# Mutating a minibinder against a Trametes DRBM domain-containing protein

Our target was a DRBM domain-containing protein from Trametes, or possibly one domain of it: MANNGGTVELNNYLQARGLVPMLSWEDKPDGPRHETRWISQCKIGGEVLGTGTGPKLNVARDAAANEALVVLHARDANPETEDGGDAKTAVPEPATSGLRDSPEDRSTFR

Our starting point was this 72-residue minibinder: SEDEYMEILTEAVIEAANVTNDPDDMADLIIRKYGKKKMKEVADNLYDIYKDEEESESDVFEVWRALRRKLN

The two are predicted to dock like this:
């Protein structure tokens, strides 16, 4: 089944939040030149959120993007905790807690 | 040395991948940025070295084959 995830989904996620400029890639070729494979890192704001490999650059980047999306979705669910924030202890108690203003592009990243 | 041309092409592919994943589009971007004469030199010298590996499935080679089609 064709999957639309990867870099397309990551770009959509970031566009919705005004975060596209924070996206960057680090890609390194590896192996013989006629059998090159790629190791790619997906960075948001300079932080590596996903790593992927593959026989083509887009495959490696898609894998890294999927890993980054897992991290980003987890952060959306628990913006105050470091990963694995299982308890939703504070349903946005102050509806106004998102008033950190102008850096709203950062509030989802926290 | 032999790796100079491959290094030029590989870096160009990494840069073009920020814009598109399609080898034909990458080749167009690369030609626009570096110029037809430079990229024909690169593509022709790589042929002298790698003609027996021309069917490689690596994406760097896919872009190389697209350059050869467009600059021929």

Let's get to know the site. The target offered a strand surface with D27, P29 and W38, a loop from R33 to T36, and another loop, with P55 and K56, leading into a helix bearing L57, N58 and R61. The binder met it mainly through helix 1, helix 4 and the stretch just before helix 4.

Every structure and binding outcome here was computed, and none was measured. A script chose the mutations, and each mutant was built from and compared with the best design so far, which I'll call the working design.

## S58T

We began with S58T, at a binder loop serine that only grazed target R33, H34 and T36. Against the target, this mutant was predicted to perform on par with the working design. Threonine rested against target E35 and T36, apparently to little benefit, so serine stayed.

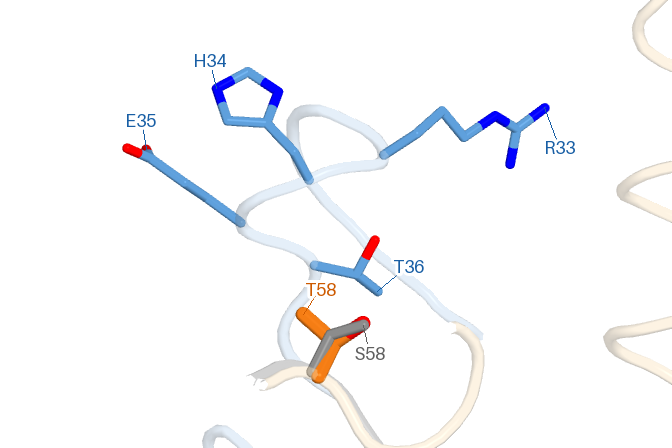
S58T beside target R33, H34, E35 and T36, with the old side chain gray, the new one orange and target residues blue. Dashes in these pictures mark polar contacts in a single prediction; only those that persist from model to model count as bonds in the text.

## T10V

In helix 1, T10V replaced a threonine lying against target P29 and W38. Following this mutation, the binder was expected to bind about as strongly as before. Valine, similar in shape, kept those contacts, suggesting that the hydroxyl mattered little. Threonine remained.

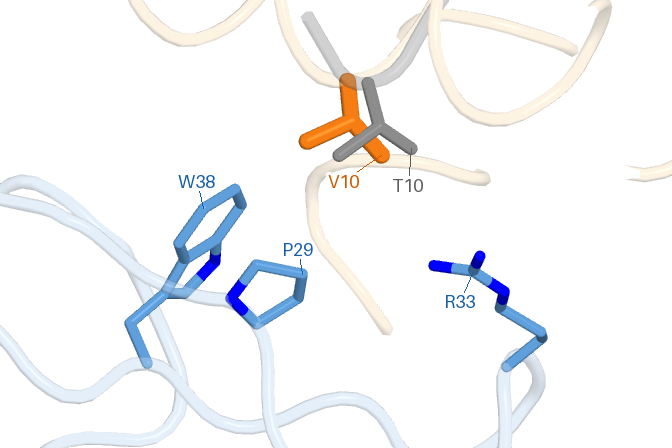
T10V with target P29, R33 and W38.

## D59S

Now to helix 4. Binder D59 touched target W38 and K56, and hydrogen-bonded to W38 and the L57 backbone. With D59S applied, predicted binding was greatly reduced. No reliable pose emerged, perhaps because serine was too short to bridge those partners.

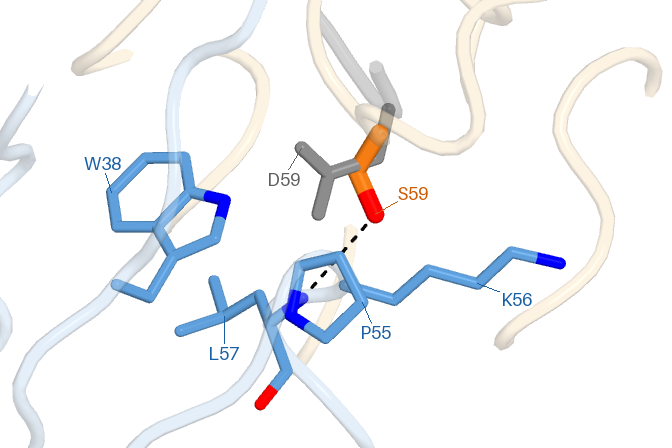
D59S among target W38, P55, K56 and L57.

## A17Y

A17Y enlarged a helix 1 alanine that sat against target L57. In the model, this mutant engaged the target less strongly than the working design did. Tyrosine reached target L57 and N58, but binder N21 lost its contact with N58. The ring may have crowded this corner.

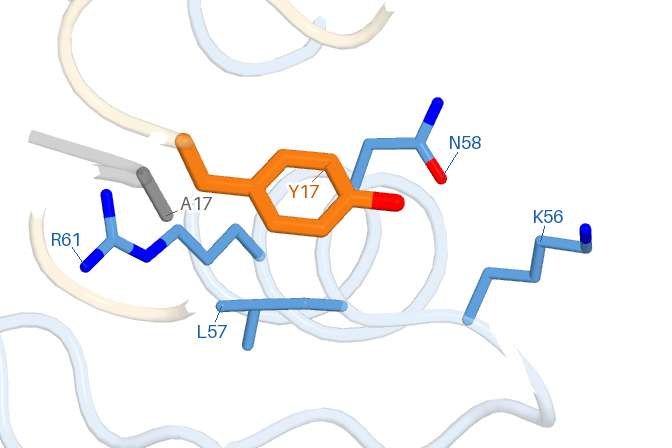
A17Y near target K56, L57, N58 and R61.

## E53L+D59K+E62V

This mutant changed loop residue E53, which touched target H34, and two helix 4 residues: D59, with its bonds to target W38 and L57, and E62, salt-bridged to target K56. Per the model, E53L+D59K+E62V probably lowered affinity sharply. The binder could not be placed with confidence. Putting lysine near target K56 while removing acids plausibly hurt, though the effects could not be separated.

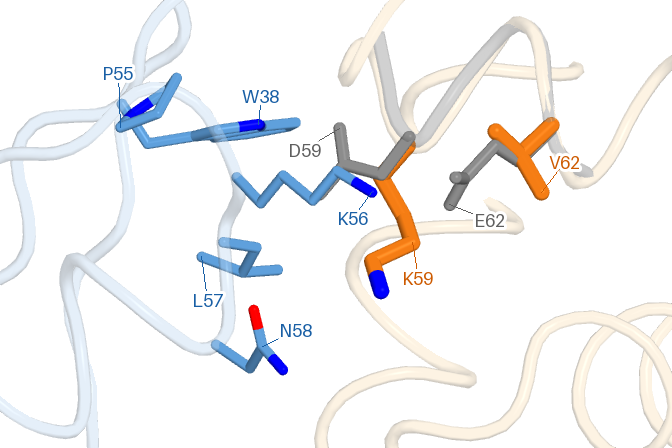
D59K+E62V laid onto the earlier design's pose, with target W38 and P55 through N58.

## N18A

N18A removed a helix 1 amide that hydrogen-bonded to target R61. This mutant was predicted to perform worse than the working design. Alanine scarcely reached the arginine, so the missing bond was the likely cost.

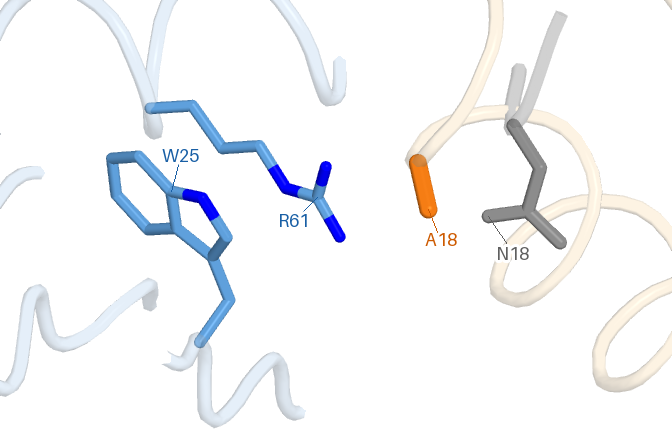
N18A with target W25 and R61.

## D59I

D59I put a branched hydrocarbon where aspartate had bonded to target W38 and the L57 backbone. Following this mutation, the binder was expected to bind far more weakly. There was no dependable pose to inspect, but isoleucine's side chain cannot form such bonds.

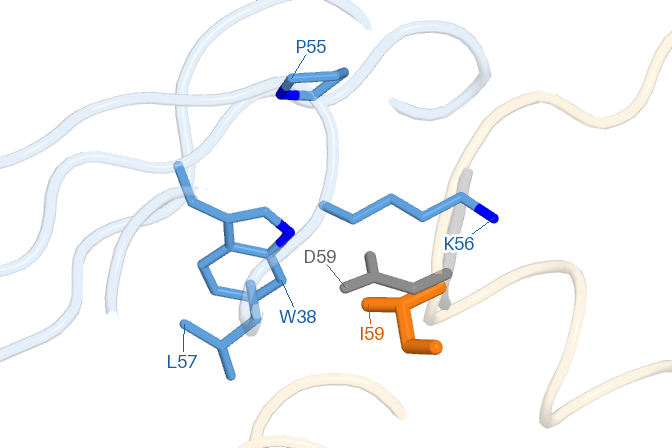
D59I laid onto the earlier design's pose, with target W38, P55, K56 and L57.

## D59Q

What about an amide facing target W38, K56 and L57? With D59Q applied, modelled binding was reduced. Glutamine preserved the hydrogen bonds but no longer nestled against target W38, which binder V13 now touched. I'd infer that aspartate's shorter reach, or its charge near target K56, also mattered.

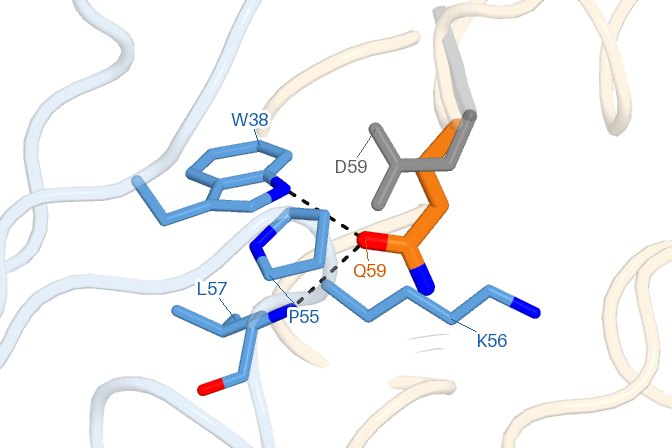
D59Q with target W38, P55, K56 and L57, the old binder laid onto the new pose.

## E53D+D59F+F61A

E53D+D59F+F61A altered the glutamate on target H34, the aspartate bonded to target W38 and L57, and a helix 4 phenylalanine against target R33 and H34. In the prediction, this mutant engaged the target far less strongly than the working design did. Its placement was uncertain. Losing D59 could have sufficed, judging from the single mutants, but the other mutations may have contributed.

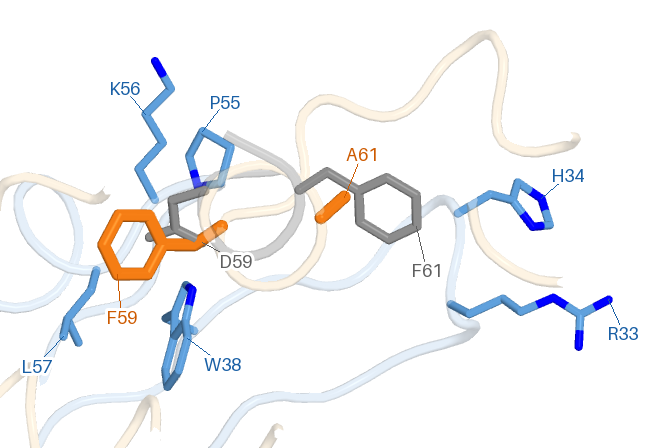
D59F+F61A with target R33, H34, W38 and P55 through L57.

## S58D

S58D put a charge on the loop position that skimmed target R33, H34 and T36. Per the model, it probably lowered affinity. Yet aspartate hydrogen-bonded to the backbone and side chain of target T36, which binder V60 now touched too. Bringing an acid near target E35 may have outweighed those gains.

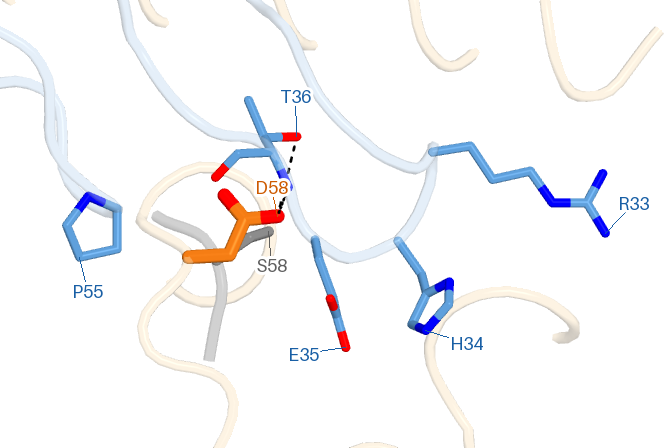
S58D beside target R33 through T36 and P55.

## M6L

Back in helix 1, M6L replaced a methionine resting on target R33. This mutant was predicted to perform far better than the working design, and took its place. Leucine kept that contact, while binder V13, I14 and I49 gained contacts with target W38, L57 and R33, respectively. The more compact side chain perhaps let the binder settle closer.

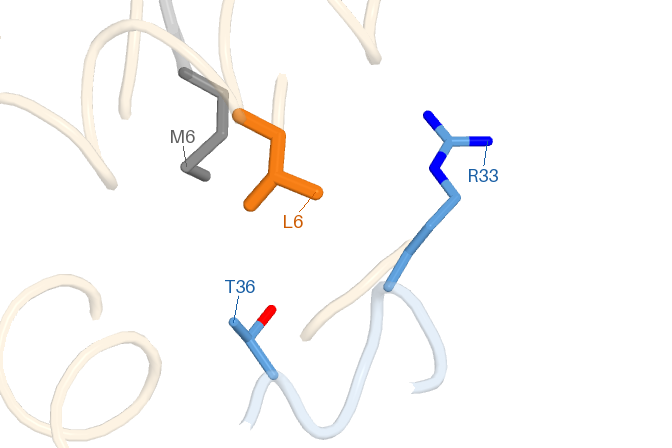
M6L with target R33 and T36.

## S58D on the M6L background

In this working design, binder S58 hydrogen-bonded to the backbone of target T36. Following S58D, the binder was expected to bind much more weakly. Aspartate added a bond to the target T36 side chain but pressed against E35, again suggesting charge repulsion. Elsewhere, binder D59 gained a salt bridge to target K56, while binder Y50, E57 and D59 lost contacts with target R33, P55 and W38, respectively.

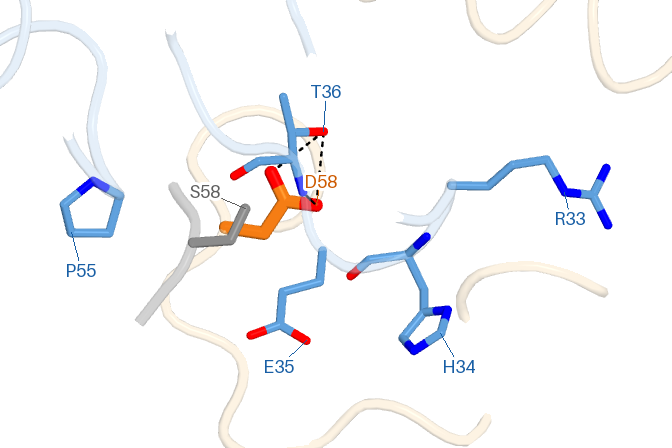
S58D in the M6L background, with target R33 through T36 and P55.

## E53S+E57K+V60F

Here, binder loop residues E53 and E57 touched target H34 and P55, respectively, and helix 4's V60 lay on target T36 and W38. With E53S+E57K+V60F applied, predicted binding was reduced. Serine bonded to the target H34 backbone, lysine only brushed P55, and phenylalanine spread to target P29 and R37. Binder T10 and I14 lost contacts, so the ring may have displaced helix 1, although no mutant tested it alone.

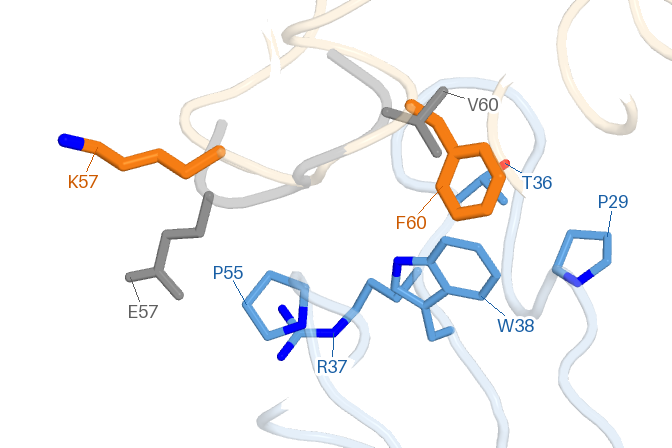
V60F+E57K with target P29, T36, R37, W38 and P55.

## V13T

V13T introduced a hydroxyl where a helix 1 valine met target W38. In the model, this mutant engaged the target far less strongly than the working design did. Threonine still touched W38, and binder Y50 lost its bond to the target R33 backbone. Those contacts hardly explained so large a drop; burying a polar group may have been costly.

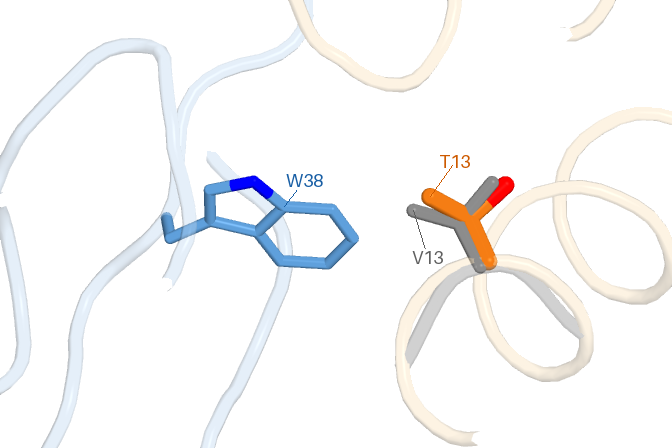
V13T against target W38, the old binder laid onto the new pose.

## D59I on the M6L background

By now binder D59 had added a backbone-to-backbone bond with target P55 to its contacts with W38, K56 and L57. Per the model, D59I probably lowered affinity steeply. Again no trustworthy pose appeared, suggesting that M6L could not make up for the aspartate's polar bonds.

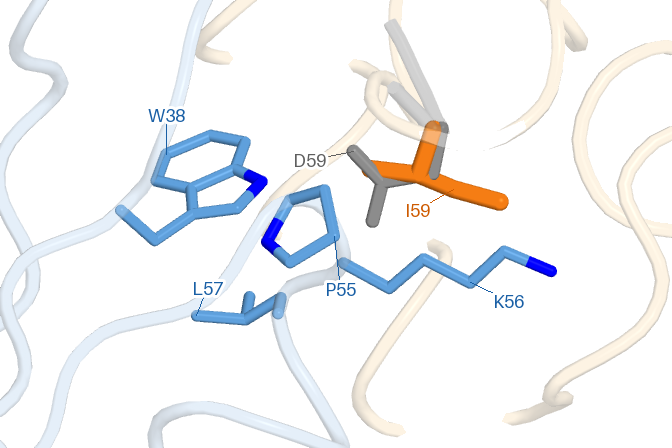
D59I laid onto the M6L design's pose, with target W38, P55, K56 and L57.

## Y50V

In helix 3, Y50V shortened a tyrosine that leaned on target H34 and bonded to the R33 backbone. This mutant was predicted to perform far worse than the working design. Valine made no lasting target contact; binder F61 now met target H34, E35 and T36, and binder N21 left target N58. Presumably the ring had helped seat the target loop.

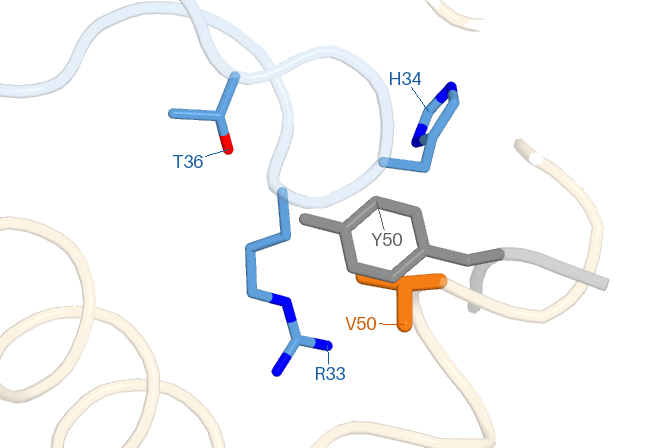
Y50V with target R33, H34 and T36.

## T10Y

T10Y brought an aromatic ring to the helix 1 position over target P29 and W38. Following this mutation, the binder was expected to bind more strongly, and it became the working design. Tyrosine kept those partners and reached target T36 with a hydrogen bond, while binder S58 gained contact with target E35. That reach, which valine lacked, probably outweighed losing binder Y50's bond to target R33 and binder D59's packing against target W38.

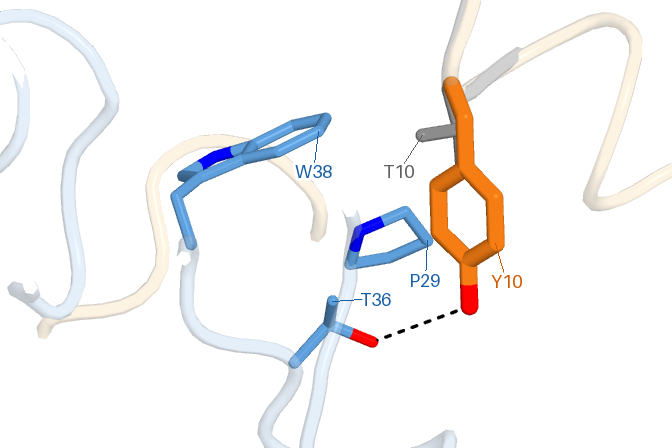
T10Y with target P29, T36 and W38, the old binder laid onto the new pose.

## A17V+D22E+F61Y

Before A17V+D22E+F61Y, binder A17 touched target L57, while neither loop residue D22 nor, by now, helix 4's F61 held a steady target contact. In the prediction, this mutant engaged the target more strongly than the working design did, and was kept. Valine touched target L57 and N58, binder E62 regained its salt bridge to target K56, and binder E22 and Y61 made no persistent contact. Valine may have fitted where tyrosine was too bulky, but the gain belonged to the combination.

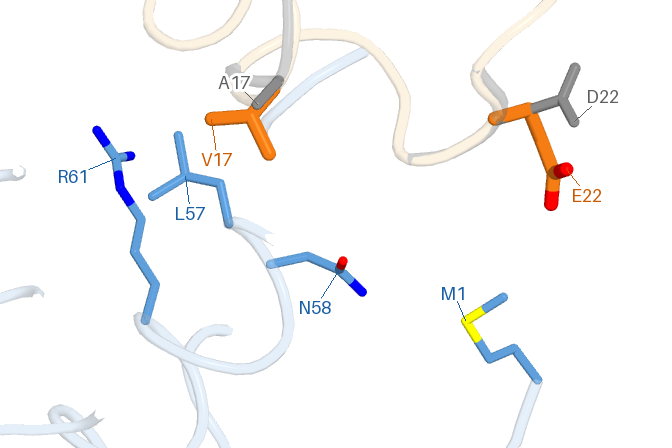
A17V+D22E with target M1, L57, N58 and R61, the old binder laid onto the new pose.

## M6L+T10Y+A17V+D22E+F61Y

These mutations together gave the best design overall, predicted to bind far better than the start and with a confidently modelled interface: SEDEYLEILYEAVIEAVNVTNEPDDMADLIIRKYGKKKMKEVADNLYDIYKDEEESESDVYEVWRALRRKLN

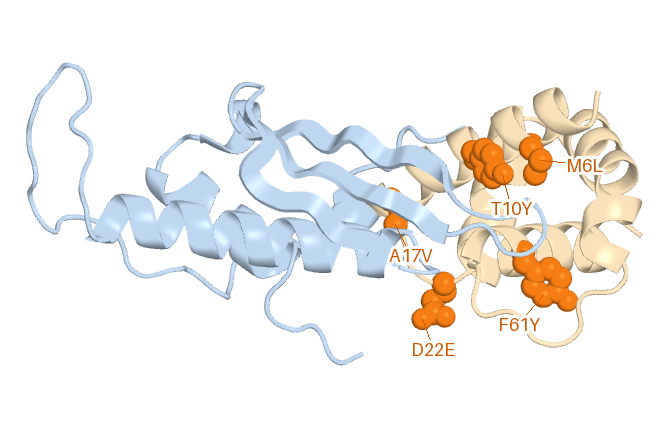
The final complex, with the target pale blue, the binder pale orange and side chains that differ from the start as orange spheres.

So what did this target want? Along binder helix 1, the predictions favored well-fitted, mostly nonpolar side chains: leucine at 6 against target R33, tyrosine at 10 spanning target P29, T36 and W38, valine at 13 and isoleucine at 14 on W38, and a small residue at 17 beside target L57. They also favored keeping binder Y50 against target H34.

Among the polar positions, they favored asparagine at 18 for target R61, a small neutral residue at 58 near target E35 and T36, and above all aspartate at 59, bonded to target W38 and the L57 backbone. Binder E2 and D3 formed salt bridges with target R33, and binder E62 with target K56, though none was tested alone.

The changes to avoid, by these predictions, were replacing D59, placing an acid at 58, a hydroxyl at 13 or a large ring at 17, and trimming N18 or Y50. Extra contacts alone did not guarantee better predicted binding; size, polarity and charge apparently had to suit the site as well.